The target is an RlpA-like protein double-psi beta-barrel domain-containing protein from Agaricomycetes.

Target sequence: MFSRIAVIALFASAATLVKGANYGDGTYYQTGLGACGEYNSDTDYIAAVAAQTFDSFPGAGPNPNNNPICNKLIQANYQGRSVVVAITDRCGGCTGGADLDFSPAAFGQLADLSVGRLHGVEWDYI

Starting nanobody, numbered sequentially along the chain: QVQLQESGGGLVQPGGSLRLSCAASGFTFSDYNMSWVRQAPGKGLEVVSDINSIGSVTYYADSVRGRFTISRDNAKNTLYLQMNSLKPEDTAVYYCAKVGDSSSPGEWAYRGPGTQVTVSS

Here is the predicted structure of the unmutated complex.
């Protein structure tokens, strides 16, 4: 008789998705006057959200400056690193609906800028 | 179908003033952020000033801050740039631009044909 308490344990780690979280790619862009109607610099901690997220946000209307998503804070997590950003812009070129386009300063908190594109950025509103 | 037409440029002496106008059509002007950008001879495009859809937020490049004033009249679909205390380095073609989003920042948004400003003694 062999007790097989052999360690099935190993597995669950990666399968533990955070309930209610968003998952997408992360890139960075040259900042300026954003869709929310505020001017920002590359050193501000901000992001653009994909057009699908921006345009479908409850209360979104024809004027992007008035979108209720504007200036909401999110926490983005990537491979043990985190950054908190305000949503200030819309990303029309984002193909994934939960993709984020960070300011260079915010992207740099998650990875070296030379990486260019992060896969599997997890984020949620705070 | 977006149409932007700049006017008001010309030759002016240093210290002088000009007022640029931009007539907009083919889109709902009051829904969009607008910019003035310029291109000096042999240089790339520089964002001079930005204004949000209702005119409540403005931005100015350091080189023009305190001398230039951006404004808009949404009832007339018109963007303005008041340029005071002009310097020779302000010599450029000035473009009115409909601002893009993070995937299309800068001059590939729609812009007009431009108006020449020459500041020379």
């Amino acid at each position: 008789m062999f007790s097989r308490i052999a360690v099935i344990a190993l597995f669950a780690s990666a399968a533990t998705l955070v309930k209610g979280a968003n998952y997408g790619d992360g890139t960075y862009y040259q900042t300026g006057l954003g869709a929310c109607g505020e001017y920002n610099s590359d050193t501000d901690y901000i992001a653009a959200v994909a057009a699908q997220t921006f345009d479908s946000f409850p209360g979104a209307g024809p004027n992007p400056n008035n979108n209720p998503i504007c200036n909401k804070l999110i926490q983005a997590n990537y491979q043990g690193r985190s950054v908190v950003v305000a949503i200030t812009d819309r990303c029309g070129g984002c193909t994934g609906g939960a993709d984020l386009d960070f300011s260079p300063a915010a992207f740099g908190q998650l990875a070296d800028l030379s990486v260019g594109r992060l896969h599997g950025v997890e984020w949620d509103y705070i | 179908q977006v149409q932007l037409q700049e006017s008001g440029g010309g030759l002016v002496q240093p210290g002088g003033s000009l007022r640029l106008s931009c007539a907009a059509s083919g889109f709902t002007f009051s829904d969009y952020n607008m910019s003035w950008v310029r291109q000096a001879p042999g240089k790339g495009l520089e964002v001079v000033s930005d204004i949000n859809s209702i005119g409540s937020v403005t931005y100015y490049a350091d080189s023009v801050r305190g001398r230039f004033t951006i404004s808009r009249d949404n009832a007339k679909n018109t963007l303005y740039l008041q340029m005071n205390s002009l310097k020779p380095e302000d010599t450029a073609v000035y473009y009115c631009a409909k601002v893009g989003d993070s995937s299309s920042p800068g001059e590939w948004a729609y812009r007009g044909p431009g108006t020449q400003v020459t500041v020379s003694s």

All structures and changes in binding below are computational predictions, and none is confirmed by measurement.

## Variant 1: S102→V

Is S102→V, in the binder's CDR3 loop, expected to be a gain-of-affinity mutation?

Prediction: No, it reduces affinity. Valine replaces a small hydrogen-bonding side chain with a branched, nonpolar one. Neither design settles into a reliable position on the target, so we cannot trace the difference to any contact. The starting design remains the incumbent, the best so far and the base for the next mutation.

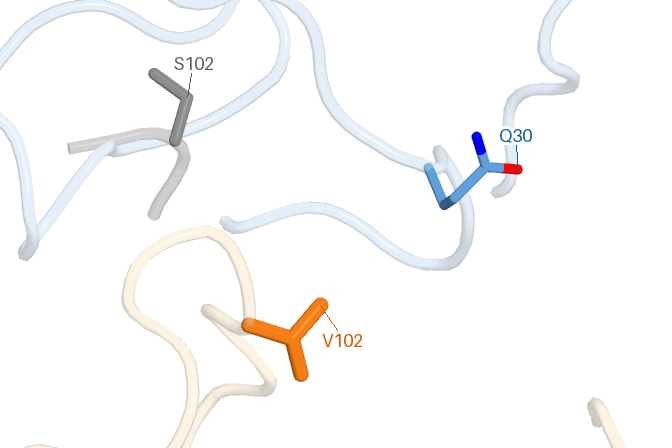
S102→V near target Q30, with the old binder laid onto the new pose, the old side chain in gray, the new one in orange and the target in blue. The close-ups each come from a single predicted structure, whose polar contacts are dashed; the discussion ignores those that don't recur across predictions.

## Variant 2: P105→R

Does P105→R, also in CDR3, give better predicted affinity than the incumbent has?

Prediction: Yes, far better affinity. A defined binding mode now emerges. Binder R105 forms a salt bridge with target D89 and hydrogen bonds to the backbone of target Q30 and L33. Arginine offers reach, positive charge and hydrogen-bond donors, all of which proline lacks. Removing proline's rigid ring may also let the loop rearrange. This variant becomes the incumbent.

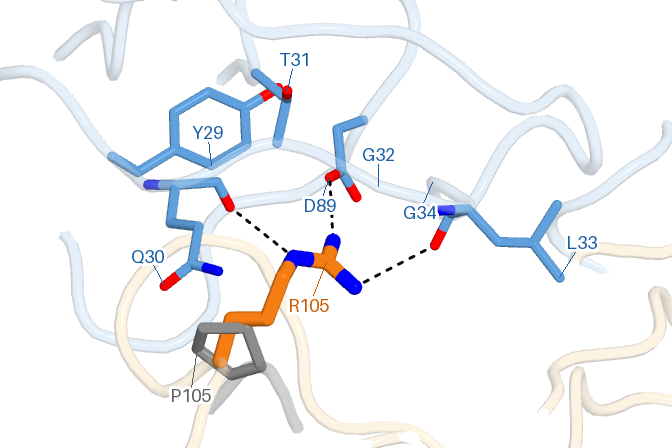
P105→R with target Y29 through G34 and D89.

## Variant 3: V57→L

How should we expect V57→L, in the binder's CDR2, to be classed: affinity-enhancing, affinity-reducing or affinity-neutral?

Prediction: Strongly affinity-reducing. Binder V57 only grazes target L33, G37, E38 and Y39, yet with leucine the nanobody can no longer be placed reliably. Both residues are hydrophobic, so shape is the likely issue: leucine is longer and branches farther from the backbone. We keep valine.

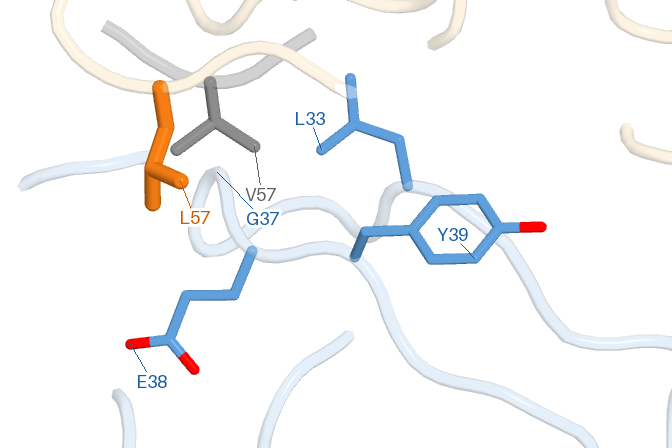
V57→L with target L33, G37, E38 and Y39.

## Variant 4: D101→L

Is D101→L, in the binder's CDR3, predicted to gain affinity?

Prediction: No, it reduces affinity. The aspartate rests against target R90 and C91, makes a salt bridge with R90 and hydrogen bonds to the backbone of G92. Leucine still touches R90 and hydrogen bonds to it through its own backbone, but cannot pair with its charge.

Elsewhere, binder V57 gains contact with target L33. However, binder S102 loses its contact with target Y29 and its hydrogen bond to the target's own D101, and binder S103 loses its bond to the target G93 backbone. The lost polar interactions probably outweigh the gains, and aspartate stays.

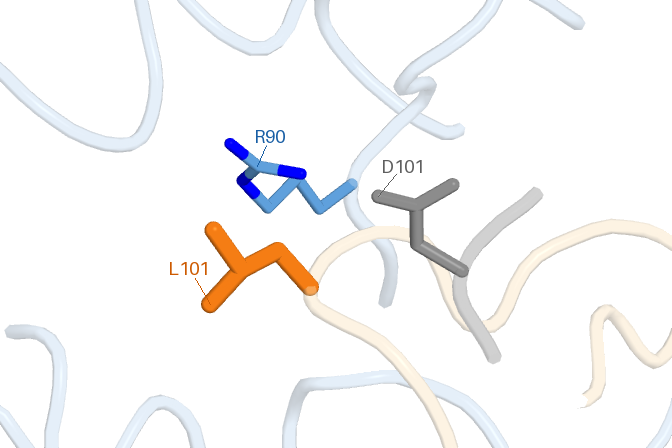
D101→L beside target R90, with the old binder laid onto the new pose.

## Variant 5: G100→S

Does G100→S, in CDR3, give the binder better computed affinity than the incumbent?

Prediction: Yes, better affinity. Neither residue makes lasting contact with the target. Three interactions even disappear: the hydrogen bond from binder S102 to target D101, the packing of binder S103 against target G93, and the salt bridge from binder R105 to target D89. The contacts therefore do not explain the gain. Serine is less flexible than glycine and may steady the loop. We carry S100 forward with R105.

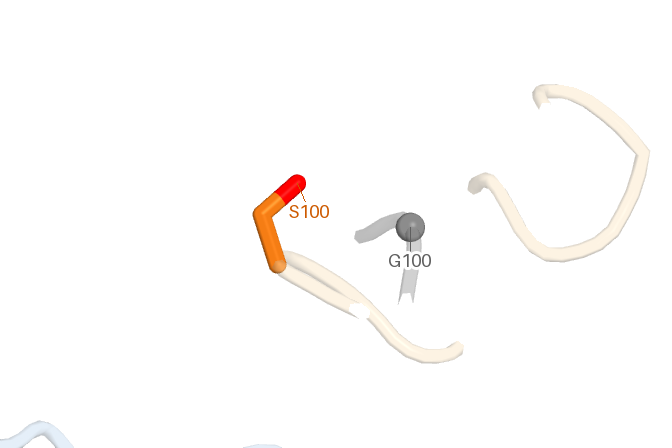
G100→S, with the old binder laid onto the new pose and no target residue close enough to draw.

## Variant 6: W108→L

Would you expect W108→L, late in the binder's CDR3, to enhance affinity, reduce it or leave it alone?

Prediction: Affinity-enhancing. Neither tryptophan nor leucine consistently touches the target, so again the contacts offer no explanation. A smaller hydrophobic side chain might change how CDR3 sits against the rest of the nanobody. L108 joins S100 and R105 in the new incumbent.

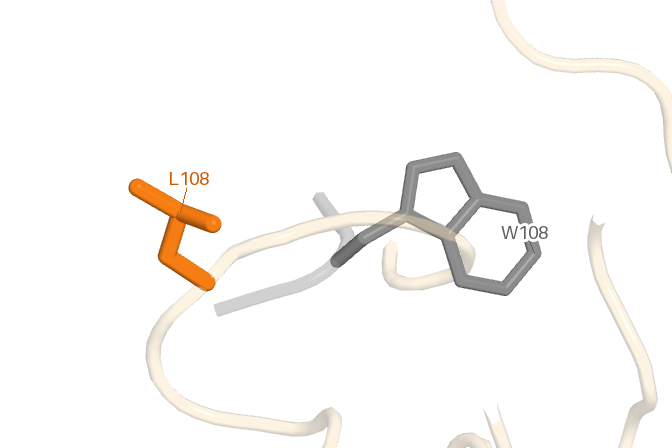
W108→L, with the old binder laid onto the new pose and no target residue within drawing range.

## Variant 7: D31→I

Is D31→I, in the binder's CDR1, a gain-of-affinity mutation as modelled?

Prediction: No, it reduces affinity sharply. Aspartate lies against target P62 and N63, and so does isoleucine, so the contact partners alone do not account for the drop. A bulky nonpolar group may be a poor substitute for a charged one beside the polar N63. The incumbent stands.

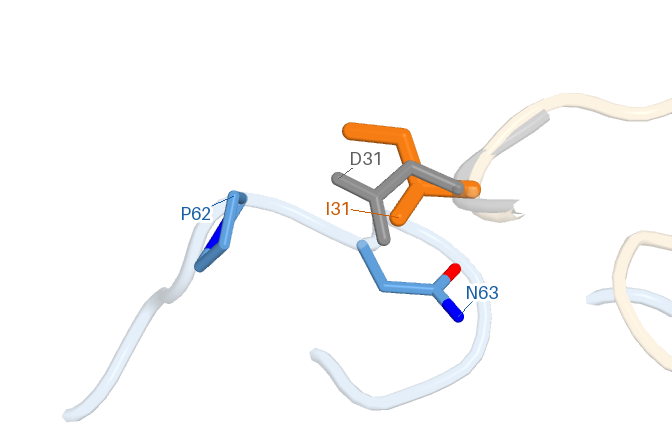
D31→I with target P62 and N63.

## Variant 8: S103→A

Does S103→A, in CDR3, improve on the incumbent's predicted affinity?

Prediction: No, affinity is about equal. Binder S103 only brushes target G92 and G93 in the incumbent, and alanine makes no persistent contact. The hydroxyl thus seems to contribute little at this stage. With no gain from the exchange, serine stays.

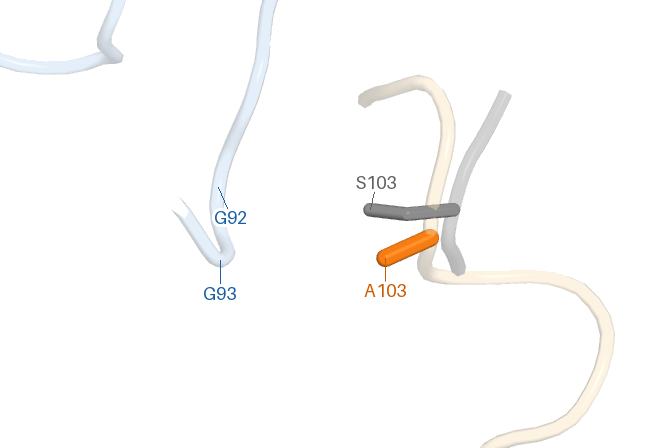
S103→A with target G92 and G93.

## Variant 9: N52→W

Where does N52→W, in the binder's CDR2, fall in the computation: affinity-enhancing, affinity-reducing or affinity-neutral?

Prediction: Strongly affinity-reducing. Binder N52 nestles against target L33 and G37 and hydrogen bonds to the G37 backbone. With tryptophan, there is no dependable binding mode. The target's glycine allows a close approach to its main chain, which a small amide can use and a large ring system probably cannot. We keep asparagine.

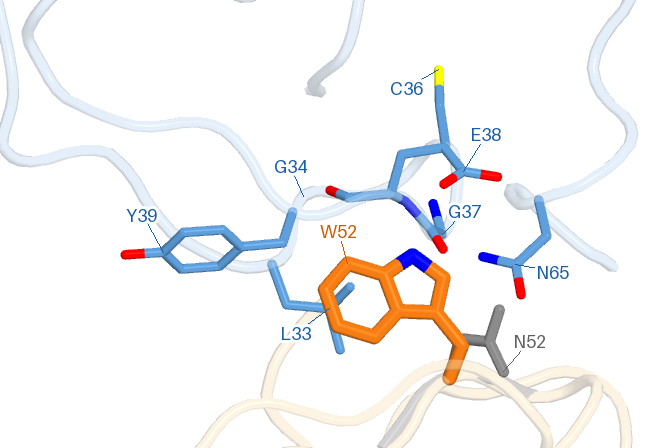
N52→W laid onto the earlier design's pose, with target L33, G34, C36 through Y39 and N65.

## Variant 10: D101→F

Is D101→F, in the binder's CDR3, expected to raise affinity?

Prediction: No, it reduces affinity greatly. Phenylalanine presses against target A35, P64 and R90, but gives up the salt bridge to R90 and the hydrogen bond to the G92 backbone. Its neighbours gain contacts: binder S102 bonds to the target G92 backbone, while binder S103 meets target Y29 and hydrogen bonds to target D101. These additions do not compensate. Together with the leucine variant, this suggests that aspartate's charge and hydrogen bond matter more here than hydrophobic surface. The incumbent is unchanged.

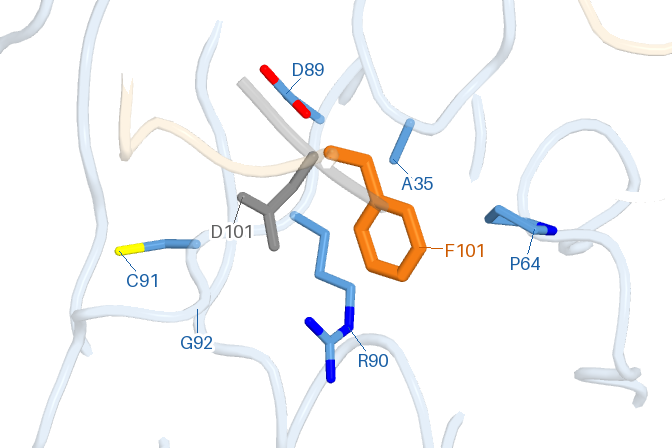
D101→F with target A35, P64 and D89 through G92.

## Variant 11: D31→L

Does D31→L, in CDR1, give the binder better modelled affinity than the incumbent has?

Prediction: No, much poorer affinity. Where aspartate sits against target P62 and N63, the leucine variant has no trustworthy placement from which to read contacts. Leucine and isoleucine branch differently and both fare badly, which points toward their shared bulk or lack of charge. We retain D31.

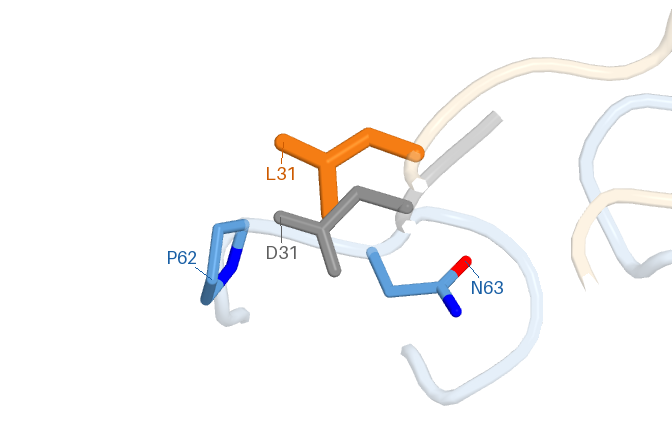
D31→L with target P62 and N63.

## Variant 12: N52→R

Is N52→R, in the binder's CDR2, predicted to be affinity-enhancing, affinity-reducing or affinity-neutral?

Prediction: Affinity-reducing, by a wide margin. Asparagine's fit against target L33 and G37, with its bond to the G37 backbone, gives way to an uncertain pose. Arginine can donate hydrogen bonds too, but it is long and charged. As with tryptophan, excess size is a plausible cause. N52 stays.

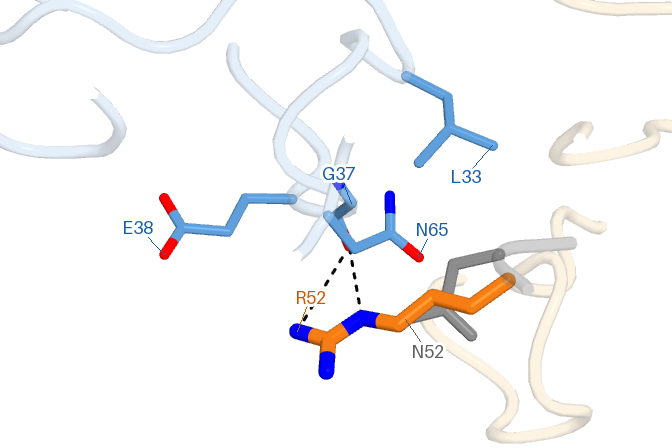
N52→R with target L33, G37, E38 and N65.

## Variant 13: D31→A

Does D31→A, in the binder's CDR1, bring a computed gain in affinity?

Prediction: No, it reduces affinity. Alanine keeps the contact with target N63 but loses the one with P62. The penalty is milder than with isoleucine or leucine. One reading fits all three: removing the carboxylate has a cost, and adding nonpolar bulk raises it. Aspartate remains in the incumbent.

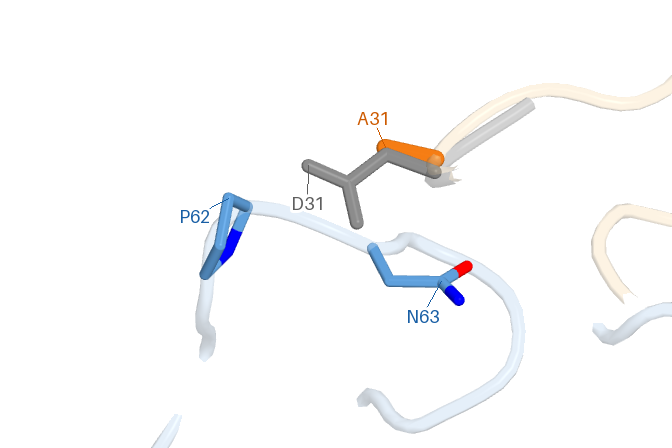
D31→A with target P62 and N63.

## Variant 14: S53→T

With S53→T in CDR2, is the binder's expected affinity better than the incumbent's?

Prediction: No, it is about equal. Serine hydrogen bonds to target N63 and N65, and its backbone also bonds to N65. Threonine preserves all of this and adds packing against both residues. The shared hydroxyl and backbone seem to do the work, with little benefit from the extra methyl group. We keep serine.

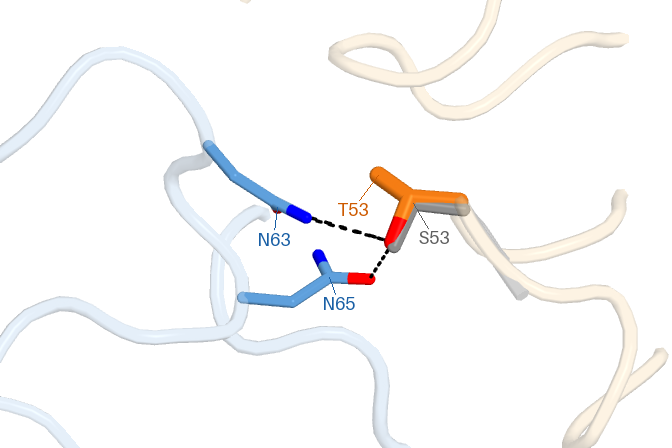
S53→T with target N63 and N65.

## Variant 15: V57→M

Which predicted category fits V57→M, in the binder's CDR2: affinity-enhancing, affinity-reducing or affinity-neutral?

Prediction: Affinity-reducing. In this incumbent, valine packs against target L33 and E38, whereas methionine only skims L33, G37, E38 and Y39. Like the leucine result on an earlier incumbent, this suggests that a short, branched side chain fits better than a longer one. Valine stays.

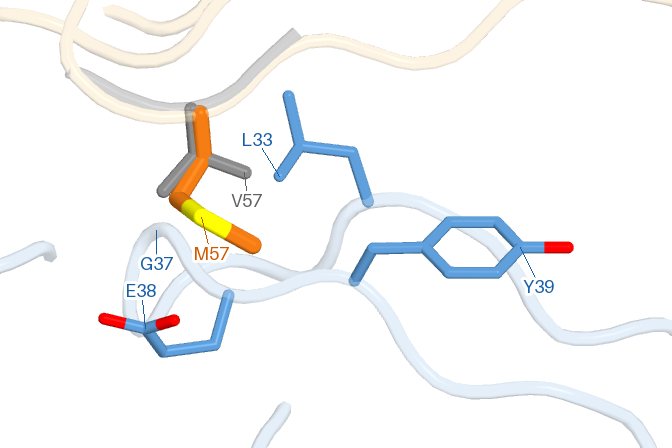
V57→M with target L33, G37, E38 and Y39.

## What the target wants

The best design overall is variant 6, which carries G100→S, P105→R and W108→L. It is predicted to bind far better than the start, with a confidently modelled interface.

Its sequence: QVQLQESGGGLVQPGGSLRLSCAASGFTFSDYNMSWVRQAPGKGLEVVSDINSIGSVTYYADSVRGRFTISRDNAKNTLYLQMNSLKPEDTAVYYCAKVSDSSSRGELAYRGPGTQVTVSS

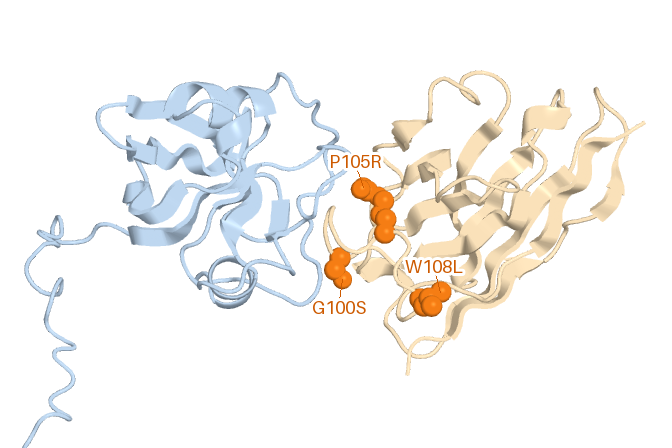
The whole final complex, with the target in pale blue, the binder in pale orange and side chains that differ from the start as orange spheres.

The predictions favor compact, mostly polar side chains against the target's loops. In the binder's CDR1 and CDR2, that means aspartate at 31 beside target P62 and N63, asparagine at 52 for the target G37 backbone, serine or threonine at 53 for target N63 and N65, and valine at 57 against target L33 and E38. Binder N33 and D50 also meet target L33, N33 hydrogen bonds to target G34 and N65, and binder Y59 lies against target Y39, though no variant tests these three positions.

In CDR3, the predictions favor aspartate at 101 to pair with target R90, and serine at 102, which touches target Y29 and hydrogen bonds to target D89. Position 103 accepts serine or alanine. Serine at 100 and leucine at 108 appear to help indirectly. Arginine at 105 brings the largest predicted gain, but it is not among the final design's steady contacts, so it too may act partly through loop shape.

The changes to avoid, on these predictions, are nonpolar replacements at binder positions 31, 101 and 102, large side chains at 52, and longer ones at 57.